# Nanobody swaps against a Rhodobacterales toxin

The target was a toxin from Rhodobacterales, possibly a single domain of it.

Target sequence: MADPRWVIRPAARADLAAIWRYGLETWGEAQADAYADSLFALFDLLADFPEMARERSEFTPPVRIHPSGAHLVIYRLEQGCPDILRILHARQDLTAYLSE

Starting nanobody (VHH), numbered sequentially: EVQLVESGGGLVQAGGSLRLSCAASGFTVSESLVGWYRQAPGKQRVVVASILSDGTTAYSNSVKGRFTISRDNAKNTVYLQMNSLKPEDTAVYYCAKRPSSWREWYKQPGPYWGQGTQVTVSS

The predicted pose of the binder on its target:
Amino acid sequence: MADPRWVIRPAARADLAAIWRYGLETWGEAQADAYADSLFALFDLLADFPEMARERSEFTPPVRIHPSGAHLVIYRLEQGCPDILRILHARQDLTAYLSE
Amino acid sequence: EVQLVESGGGLVQAGGSLRLSCAASGFTVSESLVGWYRQAPGKQRVVVASILSDGTTAYSNSVKGRFTISRDNAKNTVYLQMNSLKPEDTAVYYCAKRPSSWREWYKQPGPYWGQGTQVTVSS
Repeated sequence: MADPRWVIRPAARADLAAIWRYGLETWGEAQADAYADSLFALFDLLADFPEMARERSEFTPPVRIHPSGAHLVIYRLEQGCPDILRILHARQDLTAYLSE
Repeated sequence: EVQLVESGGGLVQAGGSLRLSCAASGFTVSESLVGWYRQAPGKQRVVVASILSDGTTAYSNSVKGRFTISRDNAKNTVYLQMNSLKPEDTAVYYCAKRPSSWREWYKQPGPYWGQGTQVTVSS
């Protein structure tokens, strides 16, 4: 099967695009690419070790949170597969973004 | 051309140790996510250990405390030190490289595999 071992939701895709664009405008293309590369490497790592971040039940529904640079990768497991929900700056109020 | 060549496998008594090597060419191991995987007879290939470009390591629960992944950047080689080996560690061990960049991921997201090295742990 050639399917990716992780998936990214539209909101997280938009988060990634915004992070890359900010990096491009602030630090230039090389730094923006390097930061994005680190995020994709983390997605591959999470696919291999999906439970490495603890499930956080203080959110509804529960999520898993793993840091990457200045950001937090927010995901759930769907049938053992990481489903990337958001990529939020570590200083953001997660309750405002994850309360449903 | 990306190539990975595993070596160091063999027959060892339970409780013993082996060190596996993964010699890489066509890419720089310190710039990629490189991992060790294993496949026991009749079973699926599963992750054993991984090392990220920044040196972060991760291990499956079955090998934590017994196995150590490391790398030698000058030799462009990744190692798996396997201690306290058990019969259930018997498998073909593979090293693999994941994409180094987000653009590479979109082009070819699957890993590049070596040919594998057999590890057999007798009781």

All structures and outcomes here were computed, and none was measured.

## Step 1: L33->N

Predicted affinity fell sharply with L33->N in the binder's CDR1. Leucine had rested against target D44 and L45, and the variant could not be placed confidently. Polar asparagine was probably a poor partner for the hydrophobic L45.

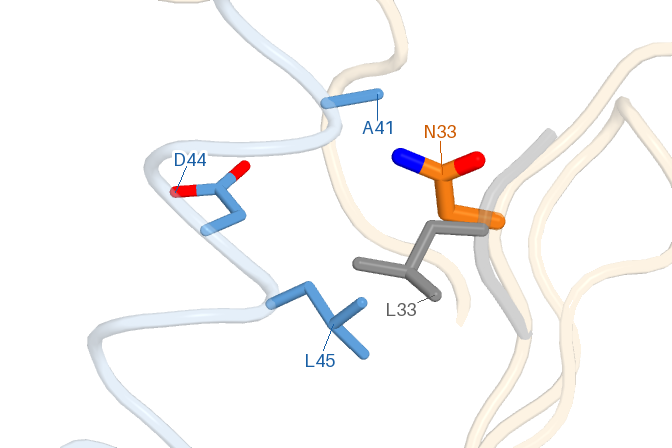
L33->N overlaid on the parent pose, with the old side chain gray, the new one orange and target A41, D44 and L45 blue. The close-ups each come from a single predicted structure, whose polar contacts are dashed; the text follows the consensus of the predictions, so the two can differ.

## Step 2: S50->F

The CDR2 swap S50->F made predicted binding much weaker. Serine had touched target F49, and no reliable pose emerged with phenylalanine. Aromatic rings often pair well, but there may have been no room for another here.

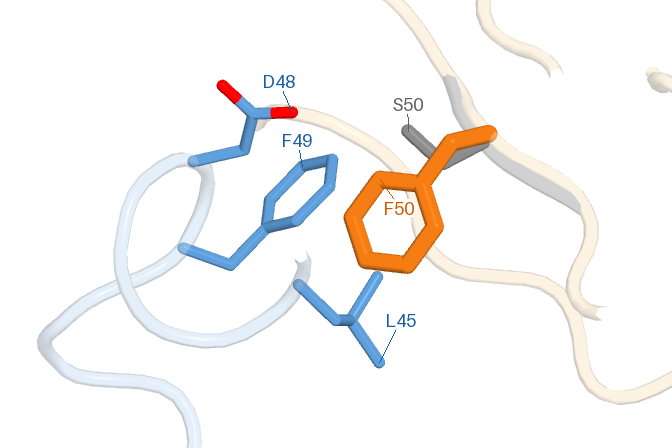
S50->F on the parent pose, beside target L45, D48 and F49.

## Step 3: L52->Y

With L52->Y in CDR2, the nanobody was far less likely to bind, by the model. Leucine had lain against the target's helical residues A41 and L45. The variant's placement was uncertain, but tyrosine's larger, hydroxyl-tipped ring plausibly fitted this nonpolar patch poorly.

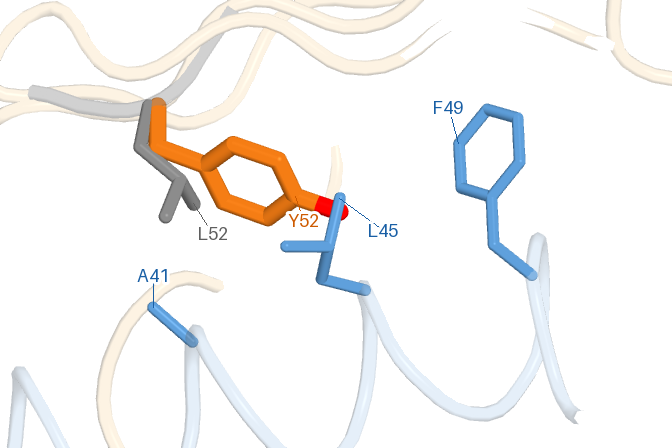
L52->Y on the parent pose, near target A41, L45 and F49.

## Step 4: S32->N

S32->N in CDR1 lowered predicted affinity. Serine had made no consistent contact with the target, and the variant had no dependable pose, so the contacts did not explain the loss.

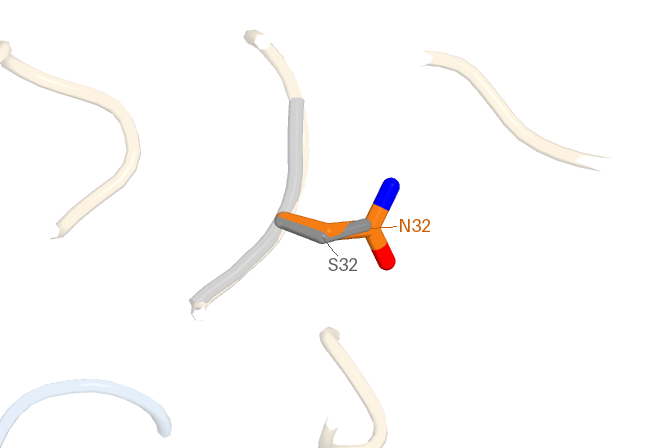
S32->N on the parent pose, with no target residue near enough to draw.

## Step 5: R103->Y

Predicted binding was weaker after R103->Y in CDR3. Arginine had formed salt bridges with target E29 and D33. The model did not settle on a new pose, but neutral tyrosine could not have replaced that charge pairing.

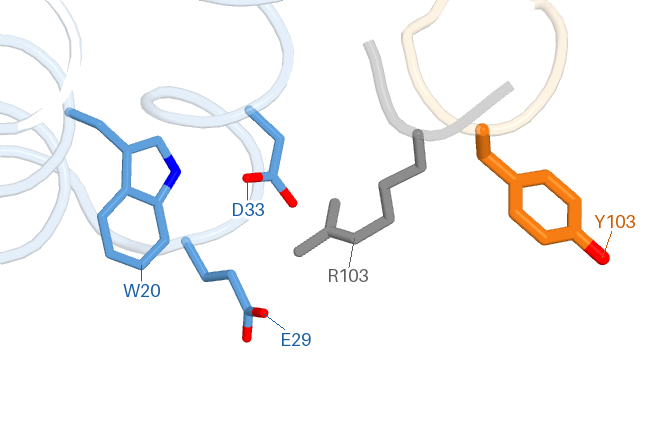
R103->Y with target W20, E29 and D33.

## Step 6: R103->H and Y106->I

Two CDR3 swaps, R103->H and Y106->I, together reduced predicted affinity. Histidine, shorter and mostly neutral, was unlikely to keep the bridges to target E29 and D33, while isoleucine removed a ring that had met target F40. The pose was uncertain, and neither swap could be blamed alone.

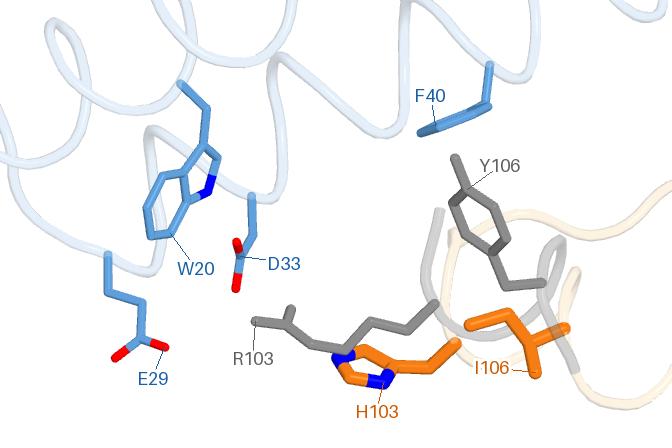
R103->H and Y106->I with target W20, E29, D33 and F40.

## Step 7: S101->R

S101->R in CDR3 left the nanobody less likely to bind, by the model. Serine had only grazed target D37. Arginine might have paired with that aspartate, yet no convincing complex formed, perhaps because the loop could not accommodate its length.

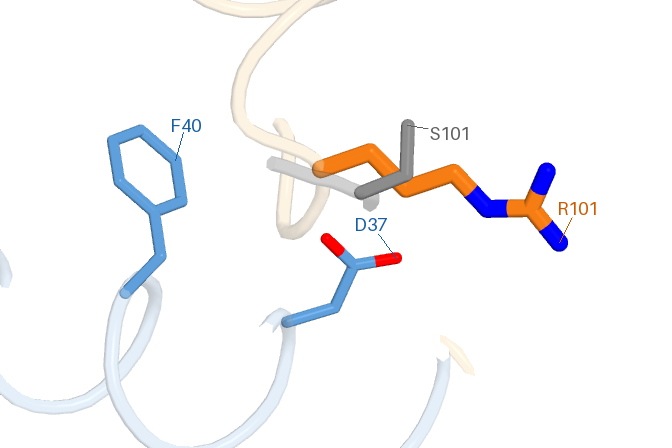
S101->R beside target D37 and F40.

## Step 8: A58->D and W105->K

Combining A58->D in CDR2 with W105->K in CDR3 weakened predicted binding. Alanine had contacted target F49, and tryptophan had leaned on target F40 and D44. The new contacts were unresolved. Each swap put a charge where a nonpolar side chain had met an aromatic ring, so either could have hurt.

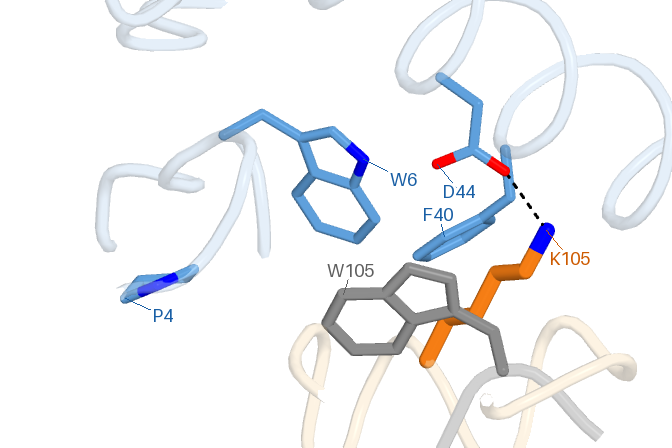
W105->K with target P4, W6, F40 and D44.

## Step 9: R98->G

Predicted affinity rose sharply with R98->G in CDR3, and this variant became the parent sequence. Arginine had touched target D44 and formed a salt bridge with D48, but it also sat near the target's positively charged R5. Glycine made no lasting contact, while binder W102 gained packing against target D33 and D37. Relief of charge repulsion probably outweighed the lost bridge.

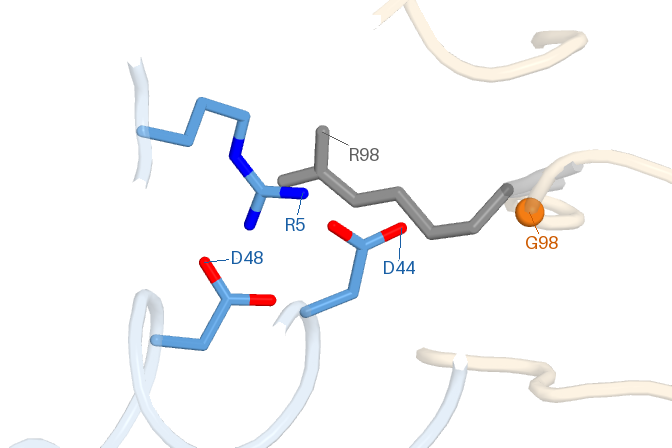
R98->G with target R5, D44 and D48.

## Step 10: S50->G and P99->H

S50->G in CDR2 and P99->H in CDR3 together strengthened predicted binding, and both entered the parent sequence. Serine had rested on target F49, whereas glycine only brushed L45 and F49. Proline had grazed target D44, and histidine found no steady partner.

Elsewhere, binder S100 gained a hydrogen bond to target D44, and binder W102 traded packing on target D37 for L16. Binder W105 reached target W6, giving up its contact with A41 and hydrogen bond to D44. The benefit may have come from CDR3 resettling, though neither swap was isolated.

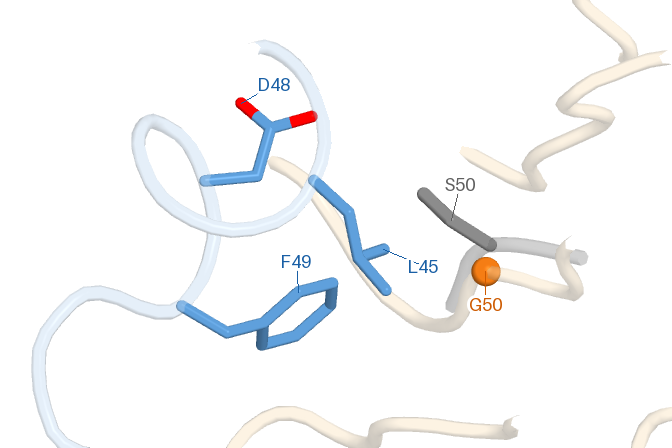
S50->G with target L45, D48 and F49.

## Step 11: R103->D

After R103->D in CDR3, predicted affinity fell steeply. Arginine's salt bridges to target E29 and D33 had persisted in the parent sequence, and the variant lacked a trustworthy pose. Aspartate presumably turned attraction to this acidic pair into repulsion.

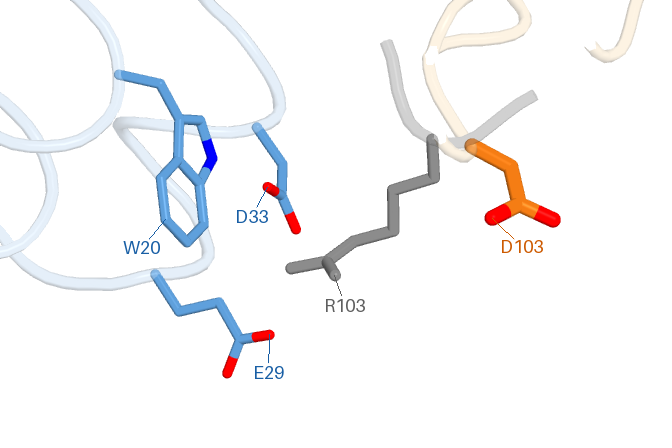
R103->D with target W20, E29 and D33.

## Step 12: A58->V and W105->G

A58->V in CDR2, paired with W105->G in CDR3, made binding far less likely, by the model. Valine kept alanine's contacts with target L45 and F49 but lost M52. Tryptophan had nestled among target W6, I8, R13 and F40, while glycine scarcely reached W6 and F40. Binder Y106 gained contact with target R13. Losing the large ring seemed the likelier cause, but the swaps were not tested separately.

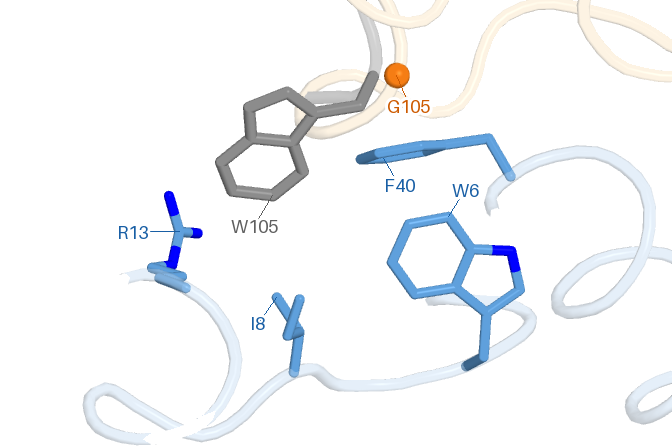
W105->G with target W6, I8, R13 and F40.

## Step 13: R103->I

The CDR3 swap R103->I gave much weaker predicted binding. The bridges to target E29 and D33 vanished, and isoleucine held no stable contact. Binder S100 also lost its hydrogen bond to target D44, and binder W102 and W105 parted from target L16 and I8, respectively. This suggested that arginine's charge pairing helped anchor the whole loop.

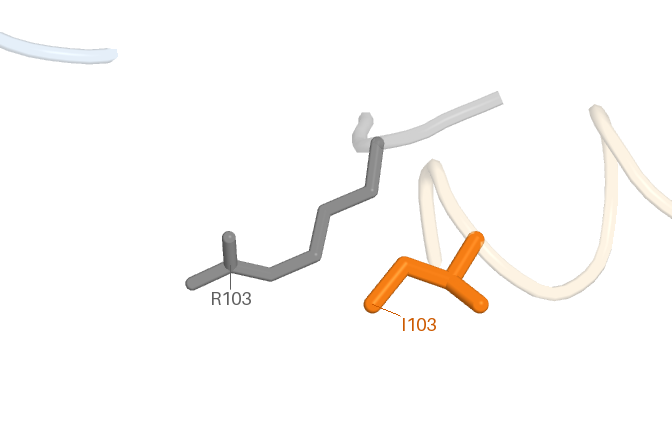
R103->I with the parent binder overlaid on the new pose and no target residue near enough to draw.

## Step 14: L52->F and S101->R

Predicted affinity dropped heavily when L52->F in CDR2 accompanied S101->R in CDR3. Leucine had fitted against target A41, L42 and L45, and serine had lightly touched target D37 and F40. The variant could not be positioned reliably. Both swaps added bulk, and steps 3 and 7 suggested that either position might resist it.

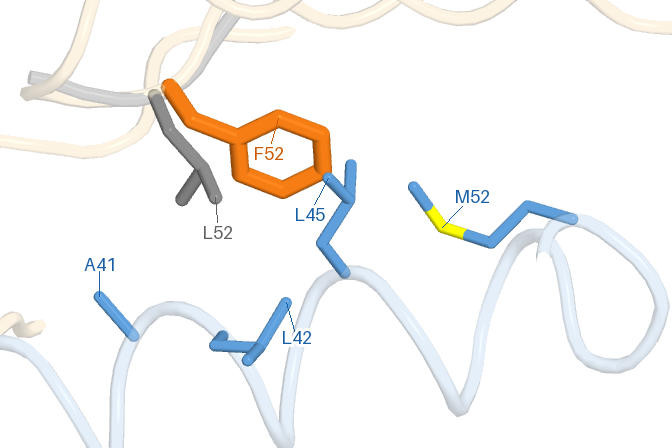
L52->F on the parent pose, near target A41, L42, L45 and M52.

## Step 15: L33->V and S101->M

L33->V in CDR1 with S101->M in CDR3 greatly weakened predicted binding. Leucine had met target D44 and L45, serine had skimmed target D37 and F40, and the new arrangement was uncertain. Valine may have been too short or methionine too large; their effects could not be separated.

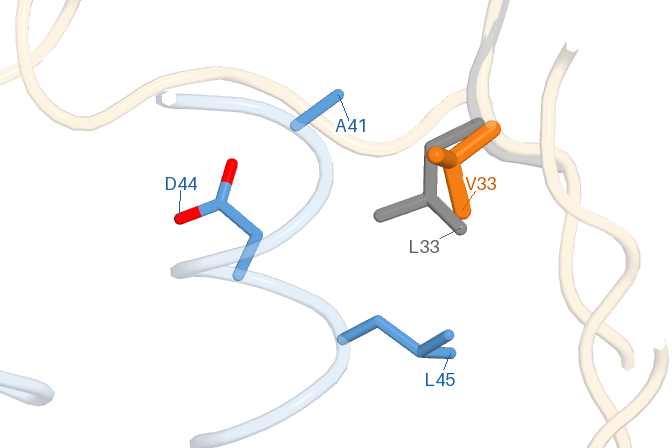
L33->V on the parent pose, beside target A41, D44 and L45.

## Step 16: G98->W

With G98->W in CDR3, predicted affinity rose, and the swap was kept. Where glycine had lacked a steady contact, tryptophan lay against target R5 and D44. Binder L33 gained contact with target A41, and binder S100 with target F40 and A41, although binder W102 lost target L16. A neutral aromatic face can sit favorably against arginine, so tryptophan probably added packing without restoring the original repulsion.

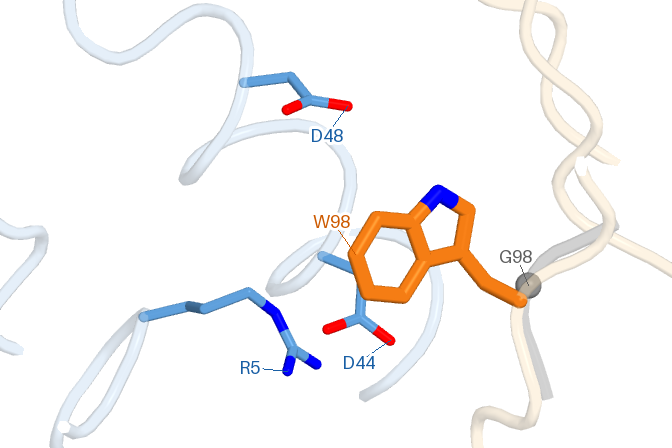
G98->W with target R5, D44 and D48.

## The resulting design

The best design came from step 16 and differed from the start by S50->G, R98->W and P99->H. Its predicted binding was far stronger than the starting nanobody's, and its interface was modelled confidently.

Final sequence: EVQLVESGGGLVQAGGSLRLSCAASGFTVSESLVGWYRQAPGKQRVVVAGILSDGTTAYSNSVKGRFTISRDNAKNTVYLQMNSLKPEDTAVYYCAKWHSSWREWYKQPGPYWGQGTQVTVSS

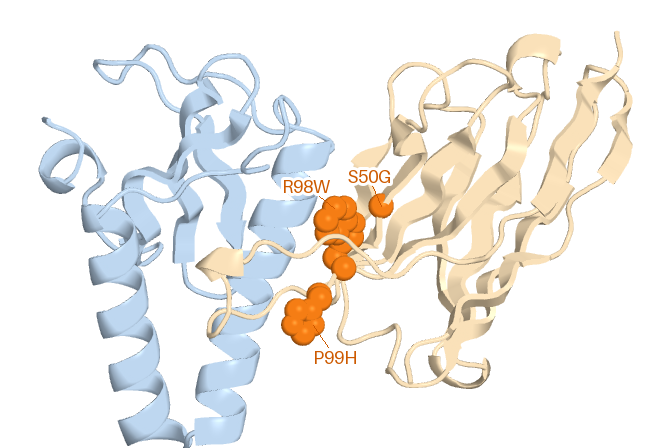
The final complex, with the target pale blue, the binder pale orange and side chains that differ from the start as orange spheres.

## What this target wants from a binder

The predictions favored nonpolar side chains against the target's A41, L42, L45 and F49 patch, supplied by binder L33, V47, L52 and A58. Nearby, the framework's Y37 hydrogen-bonded to target D48.

In CDR3, they favored a positive R103 against target E29 and D33, and a large aromatic W105 among target W6, I8, R13 and F40. Binder position 98, beside target R5, did better uncharged, and best with tryptophan. Binder S100 hydrogen-bonded to target D44, binder W102 packed against target W20, D33, A36 and F40, and binder Q108 hydrogen-bonded to the backbone of target R5 and W6. Like binder Y37 and V47, these last three were never swapped.

The predictions argued against a positive charge at binder position 98, replacing R103, a polar residue at 33, aromatic rings at 50 or 52, and long side chains at 101. The case for G50 and H99, and for keeping A58, W105 and Y106, rested on paired swaps and was less certain.